Target, a fungal DUF967 domain protein: MSSATFKPVAKSPTDLDEILRIEESLVVPHFTTSDAFDLGLLLQTRLADASKPALISIVAPSGLAAPLSPTRTLFQCSARAGVSPDNEVWVARKAQTVFRFGVSSWYMGQKLKGDEKLFAAKFGLSPTDASKYAIHGGAVPVRVKGVEAPVAVVIVSGLSQDEDNGVVVEVLQEWIKTA

Starting minibinder, 74 residues: MKLTEEEAEERGREAVAAEKGVEEVELIFVLNKYPDQKDPSLEVLSFHFAYKADGMSEPLDAGVTDEGVEVRYP

Here is the predicted structure of the unmutated complex.
């Protein structure tokens, strides 16, 4: 049952140049584990009244040893009850796209018109390797001033891809204004 | 489960197709198979699949048990 108090998420842009401009503007002066915790709580508050439950995750590269996973979880929570364990699968796949390509999973999906076969062919990926990625919205890079590669990825899974991407961008933009 | 994996896949396909108002969807991934964690046999209690059809901009998931099908967004 959807909440009458939930503020709709603004539609994500579809123009590739505009998407990149926005993502390149999502630059913070630092991104500590305390920053990730605070940002995660802002996302939880924003999504608590959504019509569907969503999984929120903020991850960074392990950087050193990654025996089972190349990433380190900085924050993860369910925005409310009812999140499926499958959302963890999608979180991991959306994050992998950002780490490999340096763009949101939304950007990749818009660039390729959601065509997963084209994605695999374009990047020379076997079916097994292609299954490690997702090209639908919900994962957005975080950049720190002066650092070329994304330092973290913010992920939402469980709403429509437009809403998943849009809410992350919205909260990051507000974070940057007030942080 | 009473359902085989093949039977569960068909039920998931039908549910996703109905949800999107399309005639057919294609299985693109088996997301998970979930056992009863309290049961020493670890018998599978649910199958979870992701489906897509031409015209869908993102996949859609189905979780299938003997009791029914739940459709979810990725």
């Amino acid at each position: 049952m959807s909440s009458a108090t939930f503020k709709p998420v603004a539609k994500s842009p579809t123009d590739l140049d505009e998407i990149l401009r926005i993502e390149e503007s999502l630059v913070v002066p630092h991104f500590t584990t305390s920053d990730a915790f605070d940002l995660g709580l802002l996302l939880q508050t924003r999504l608590a009244d959504a019509s569907k439950p969503a999984l929120i995750s903020i991850v960074a590269p392990s950087g050193l040893a990654a025996p089972l996973s190349p990433t380190r979880t900085l924050f993860q929570c369910s925005a409310r009850a009812g999140v499926s364990p499958d959302n963890e699968v999608w979180v991991a796949r959306k994050a992998q796209t950002v780490f490999r390509f340096g763009v949101s999973s939304w950007y990749m999906g818009q660039k390729l018109k959601g065509d997963e076969k084209l994605f695999a062919a374009k990047f020379g990926l076997s079916p097994t390797d292609a299954s490690k990625y997702a090209i639908h919205g919900g994962a957005v890079p975080v950049r720190v001033k002066g650092v070329e590669a994304p330092v973290a990825v913010v992920i939402v899974s469980g709403l429509s891809q437009d809403e998943d991407n849009g809410v992350v961008v919205e909260v990051l933009q507000e974070w940057i204004k007030t942080a | 489960m009473k359902l085989t994996e093949e039977e569960a896949e068909e039920r998931g396909r039908e549910a996703v197709a109905a949800e999107k108002g399309v005639e057919e969807v294609e299985l693109i991934f088996v997301l998970n198979k979930y056992p009863d964690q309290k049961d020493p046999s670890l018998e599978v209690l649910s199958f979870h699949f992701a489906y897509k059809a031409d015209g869908m901009s993102e996949p859609l998931d189905a979780g299938v048990t003997d009791e029914g099908v739940e459709v979810r967004y990725p």

The site comprised the target's helical residues P85, D86, W90 and E116, together with loops bearing S84, H136 and G158 to S160. The binder approached it mainly with its β-strands. Binder L31, A50, P59, D61 and P74 surrounded target W90, while binder N32, Y34 and H48 hydrogen-bonded to target D86. All structures and effects on binding described here were computed, not measured, and may be mistaken. Each mutant was built from, and compared with, the best design so far, called the incumbent. Changes always refer to the binder.

The first mutant, F29W, L31M and K52F, was predicted to be harmful. On the first strand, W29 reached beyond target S131 to R93 and A130, and M31 traded target D86 for V89. On the second, binder K52 had made a salt bridge with target E116 and a hydrogen bond to the G114 backbone. Phenylalanine could make neither, a loss that may have outweighed the added packing.

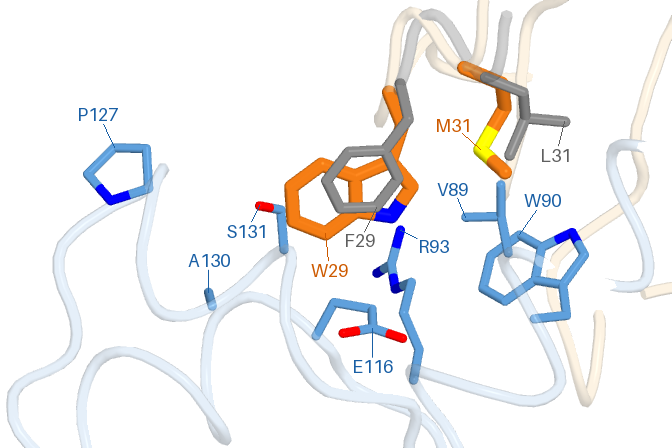
L31M and F29W near target V89, W90, R93 and S131, with old side chains gray, new ones orange and target residues blue. Each close-up shows one of several predicted models, with close polar atoms joined by dashes; only those that persist from model to model count as bonds in the text.

Combining L31Y, Y34E, K52Q and D61E was predicted to be strongly deleterious, and no reliable complex emerged. The changes enlarged a leucine resting on target W90, removed the charge facing E116 and placed glutamates where the binder met the acidic D86. Crowding and repulsion were both plausible causes.

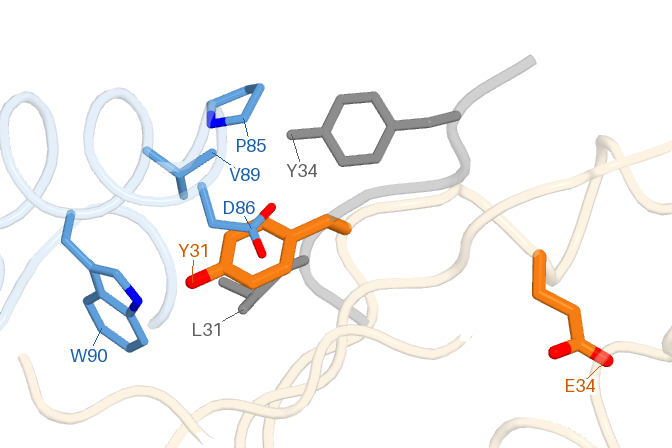
L31Y and Y34E, laid onto the incumbent's pose, near target P85, D86 and W90.

I28T, F29Y, N32Q and D61N together were predicted to be neutral. Binder Y29 hydrogen-bonded to target R93 and E116, Q32 kept the bond to D86, and T28 stayed peripheral. N61 retained the bond to target W90 without carrying a negative charge near D86. These apparent gains may have been offset when binder Y34 lost its hold on target P85 and D86.

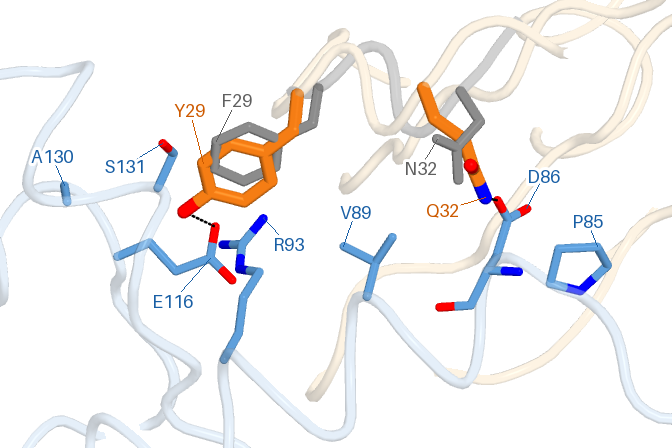
F29Y and N32Q near target D86, R93, E116 and S131.

A mutant with L31I, N32I, K52R and P74Y was predicted to be very harmful. Its placement was too uncertain to yield contacts. Isoleucine could not supply the side-chain hydrogen bond from binder N32 to target D86, and tyrosine may have been too bulky to replace the terminal proline against target W90 and H136.

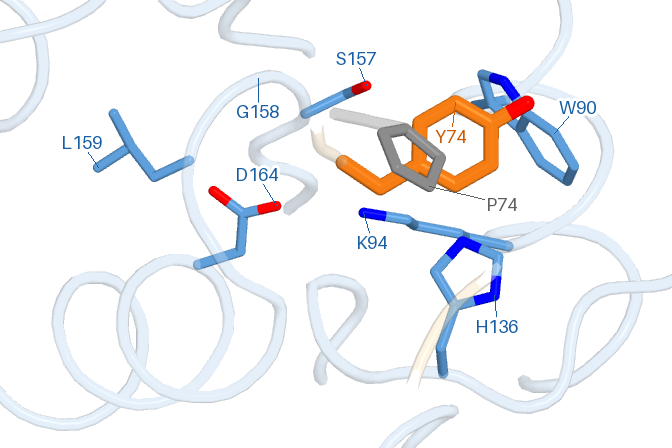
P74Y, laid onto the incumbent's pose, near target W90, H136 and G158.

The prediction for E26R, F29H, L31M and N32T was deleterious. Binder R26 gained a salt bridge with target E116, and H29 a hydrogen bond to R93. However, M31 left target W90 for P85 and V89, and both T32 and the unchanged Y34 lost contact with D86. The new polar pairs apparently did not compensate for this weaker grip on the helix.

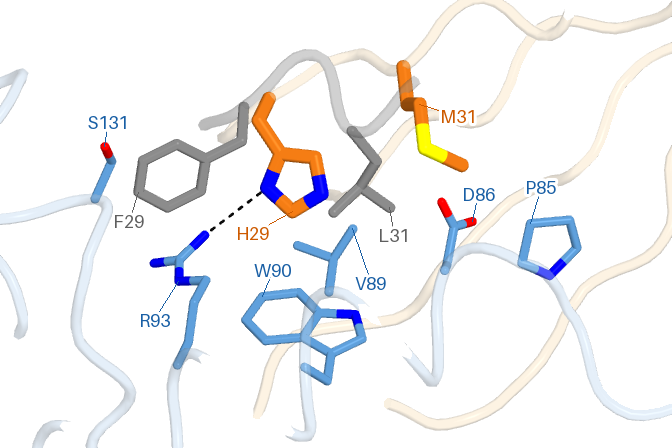
L31M and F29H near target D86, V89, W90 and R93.

Y34E, H48M, D61S and Y73F were predicted to be harmless as a group. Binder E34 brought a like charge near target D86, M48 exchanged its D86 bond for packing on W90, and S61 only grazed W90. F73 still lay against the target's K52. The binder shifted, letting its S46 bond to target D86 and its M56 rest on K113, which perhaps balanced the losses.

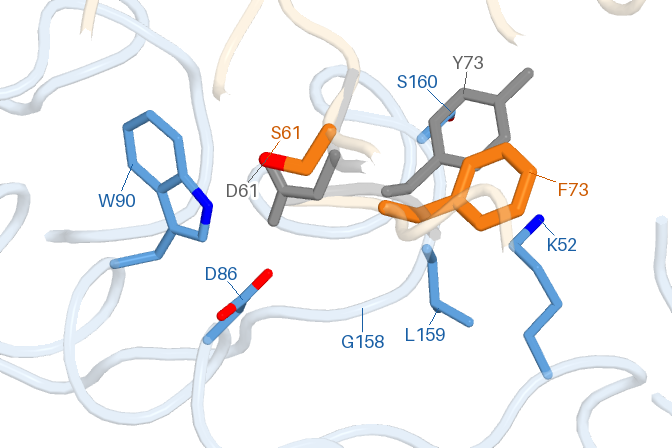
Y73F and D61S near target K52, D86, W90 and L159.

With I28V, K52R, R72F and Y73E, the predicted effect was severely deleterious, and the binder found no dependable position. Binder R72 had rested on target S84, and Y73 on target K52, L159 and S160. Losing the ring at 73 may have cost more than a glutamate beside the target lysine could repay, although the other changes could also have contributed.

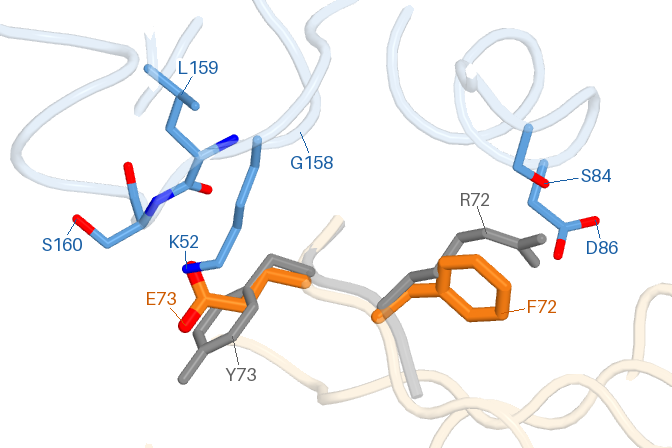
Y73E and R72F, laid onto the incumbent's pose, near target K52, S84 and L159.

R72N alone was predicted to be beneficial. On the fourth strand, asparagine kept the packing on target S84 and added a hydrogen bond to N87, suggesting that a short amide suited this polar spot better than a long cation. Elsewhere, binder F29 gained packing on target W90 and E116, while N32 lost its D86 bond. This mutant became the incumbent.

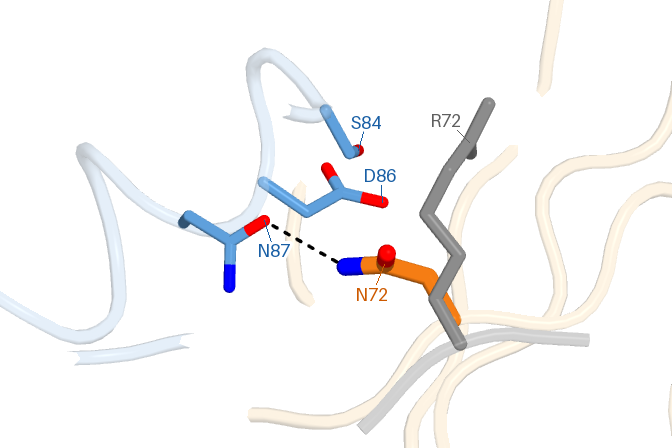
R72N beside target S84, D86 and N87.

Adding N32M, K52R and N72H was predicted to be neutral. Binder M32 made no lasting contact, and H72 stayed on target S84 without bonding to N87. R52 preserved the salt bridge with target E116 but approached the positive R93. Extra packing by binder I28 and F29 along the W90 helix may have evened the account, and the incumbent stayed.

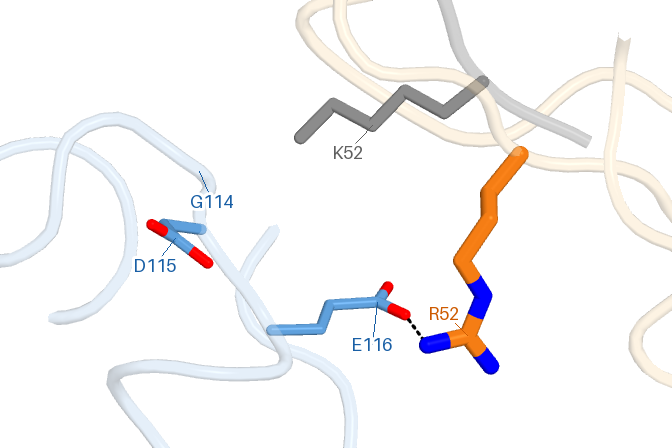
K52R near target G114, D115 and E116.

F29L, D61K, Y73R and P74A were together predicted to be highly harmful, leaving no trustworthy arrangement. Binder F29, D61 and P74 had all touched target W90, so this mutant probably disturbed the tryptophan's surroundings from several sides. It also put arginine where binder Y73 had lain against the target's K52, a possible source of repulsion.

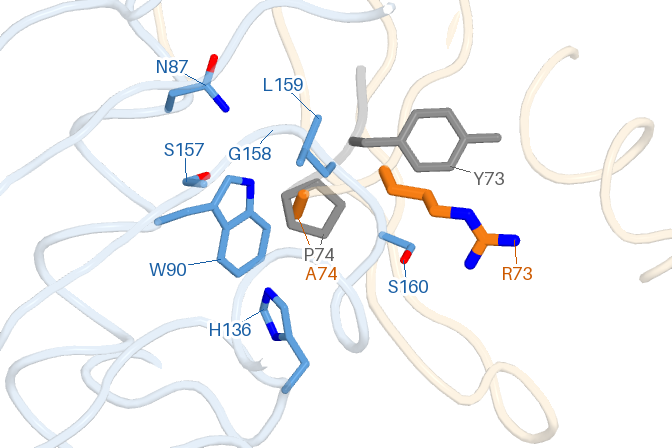
P74A and Y73R near target N87, W90, H136 and L159.

The single change L27F was predicted to be deleterious. Neither side chain at this first-strand position made steady contact with the target. Binder I28 and F29 lost packing on target E116, and F29 also left S131, so the effect was presumably indirect.

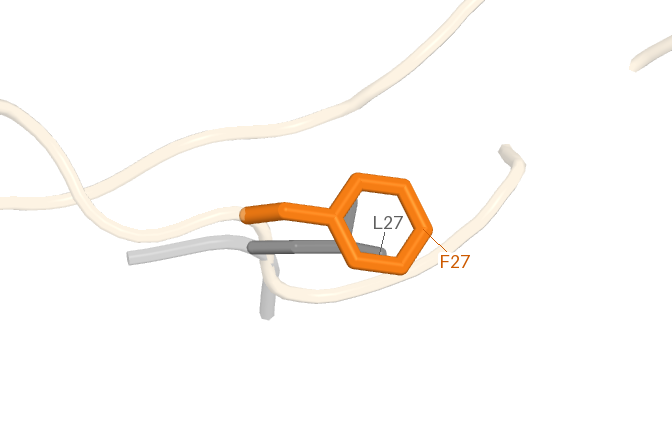
L27F, with no target residue close enough to be drawn.

For E26R, E58W and Y73M, the predicted result was very harmful, with no credible binding position. Binder E26 had formed a salt bridge with target K117, which arginine could not maintain. E58 had fitted against target H136, S160 and Q161 and bonded to the Q161 backbone, a polar niche that may not have accommodated tryptophan. The ring at binder position 73 was also removed.

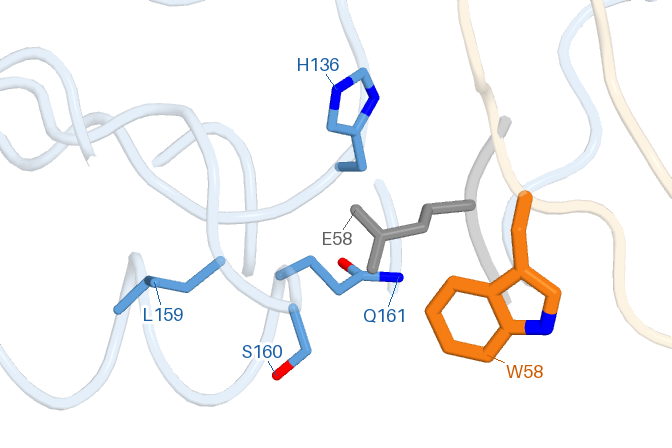
E58W, laid onto the incumbent's pose, near target H136, S160 and Q161.

The combination F29E, H48N, A50Y and P59A was predicted to be strongly beneficial. Binder E29 replaced broad aromatic packing with a salt bridge to target R93. N48 moved from target D86 to W90, and Y50 bonded to E116 while binder K52 let go of it. On the third strand, A59 only brushed target H136, where proline had packed on both H136 and W90. Binder N32 regained its D86 bond, and Y34 bonded to target S84. No single change could be credited from this mutant, and all four passed into the new incumbent.

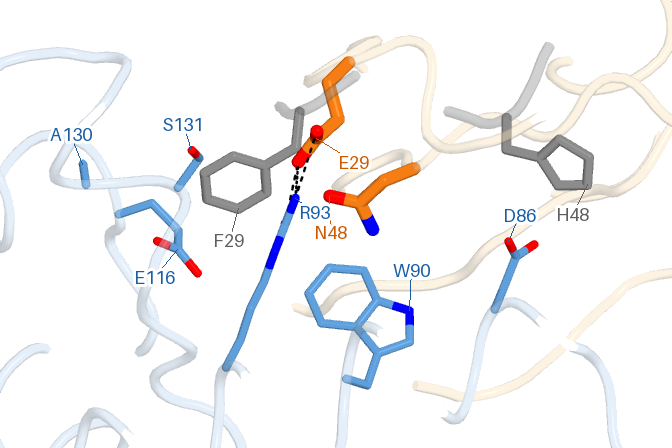
F29E and H48N near target D86, W90, R93 and E116.

N48H, A59P and E67V were predicted to be strongly deleterious. The two reversions restored binder H48's bond to target D86 and P59's packing on H136, while loop position 67 remained out of contact. Binder K52 recovered target E116, but N32 and Y34 lost their bonds to D86 and S84, respectively. The return of old contacts did not make up for whatever had been disturbed.

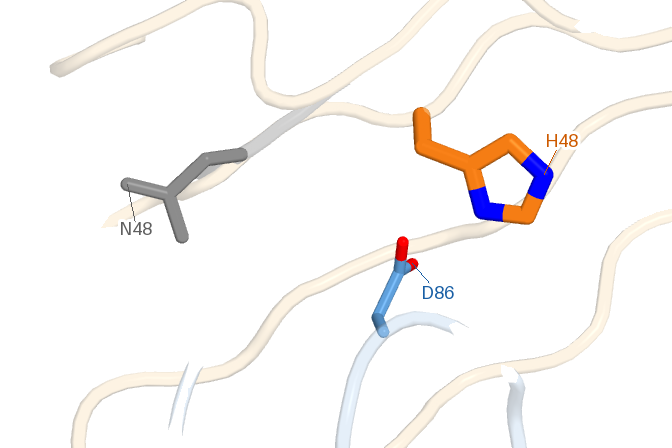
N48H near target D86, with the old binder laid onto the new pose.

A very harmful effect was predicted for Q37H, M56G, E58P and D61E. Binder H37 lost the bond to the target V83 backbone, G56 gave up packing on Q110 and K113, and P58 lost the bond to Q161. E61 still bonded to target W90 but pressed against the like-charged D86. The binder shifted, and its S57 lost a backbone bond to target K113. Glycine and proline both tend to destabilize strands, which may explain this.

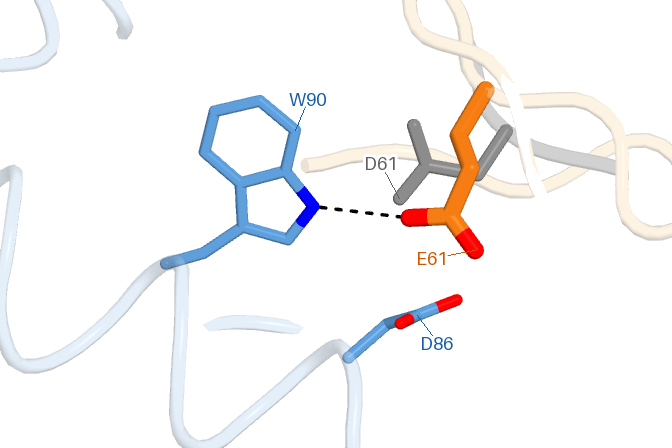
D61E beside target D86 and W90.

By itself, A59P was predicted to be severely harmful, and the complex could no longer be placed with confidence. Alanine had scarcely touched target H136, so lost side-chain contacts explained little. Proline lacks a backbone NH and restricts strand geometry, which may have conflicted with the incumbent's binding arrangement. Earlier designs had accommodated P59, so the size of this penalty probably depended on the surrounding sequence.

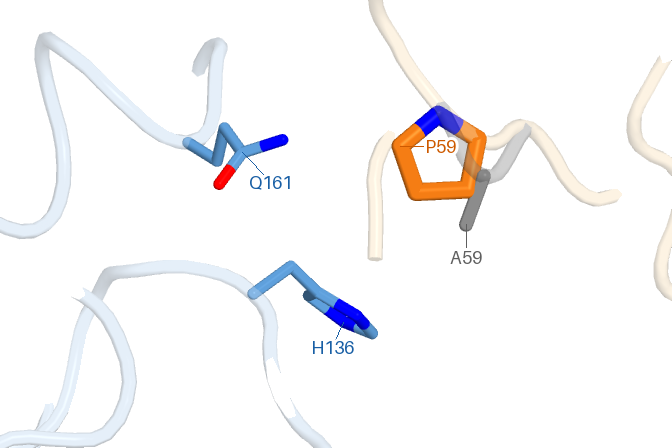
A59P near target H136 and Q161.

L27F, N48H and Y50A were jointly predicted to be helpful. Binder A50 gave up the tyrosine's contacts with target E116, but H48 now packed on W90, E116 and H136 and hydrogen-bonded to the latter two. Removing the tyrosine may have made room for histidine to take this role instead of facing D86. Binder N72 lost its bond to target N87. F27 still made no steady contact and, having been harmful alone, could not be assumed to help. All three changes entered the incumbent.

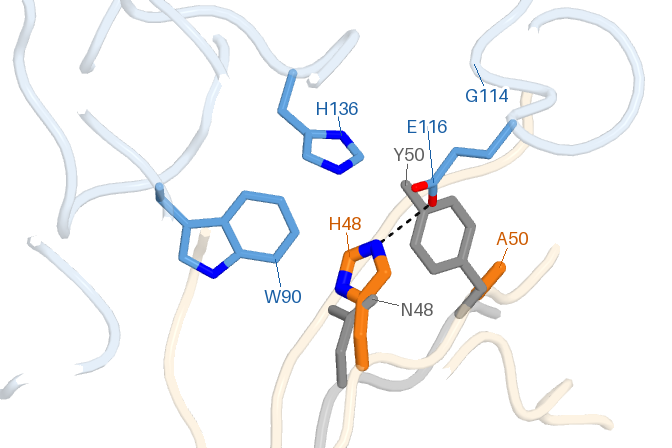
N48H and Y50A near target W90, E116 and H136.

The mutant carrying E26R, N32T, D61Q and N72Q was predicted to be harmful. Binder T32 kept the bond to target D86, Q61 bonded to both D86 and W90, and Q72 only skimmed G82 and S84. Yet R26 turned a salt bridge with target K117 into a like-charge encounter, and binder Y34 lost D86. Those losses probably outweighed the gain, and the incumbent stood.

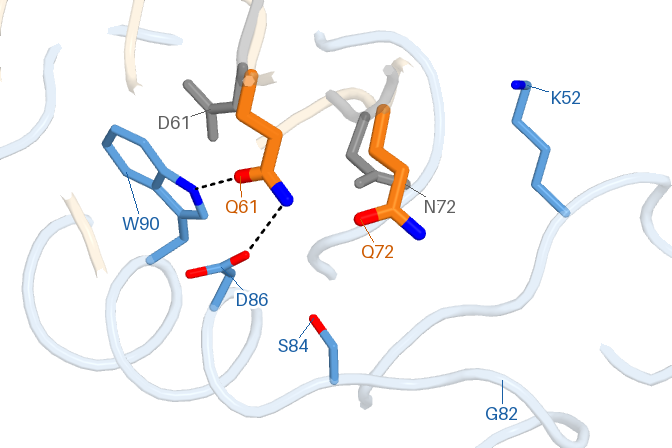
D61Q and N72Q near target S84, D86 and W90.

The best design carried L27F, F29E, P59A and R72N relative to the start. It was predicted to bind far better, with a confidently modelled interface.

Final sequence: MKLTEEEAEERGREAVAAEKGVEEVEFIEVLNKYPDQKDPSLEVLSFHFAYKADGMSEALDAGVTDEGVEVNYP

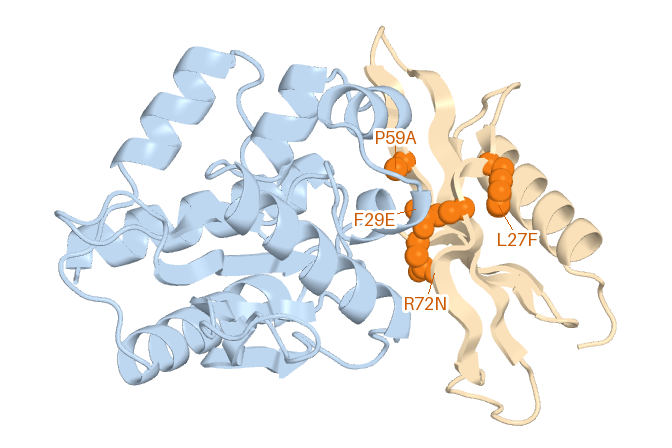
The final complex, with the target pale blue, the binder pale orange and side chains differing from the start as orange spheres.

Overall, the predictions favored enclosing target W90 with binder L31, H48, D61 and P74, and offering target D86 hydrogen-bond donors at binder N32, Y34 and S46. Acidic residues at binder positions 26 and 29 complemented target K117 and R93. Histidine at 48, accompanied by a small residue at 50, linked target E116 and H136. At the margins, binder M56 and S57 held target K113, E58 bonded to Q161, Q37 bonded to the V83 backbone, and an aromatic ring at 73 covered the target's K52. Asparagine was preferred to arginine at 72, although its direct contact did not persist.

The clearest thing to avoid was restoring proline at binder position 59. The predictions also disfavored mutants that put arginine at 26, replaced L31, E58 or P74, or removed the ring at 73, but those changes always came with others, so their individual costs remained uncertain.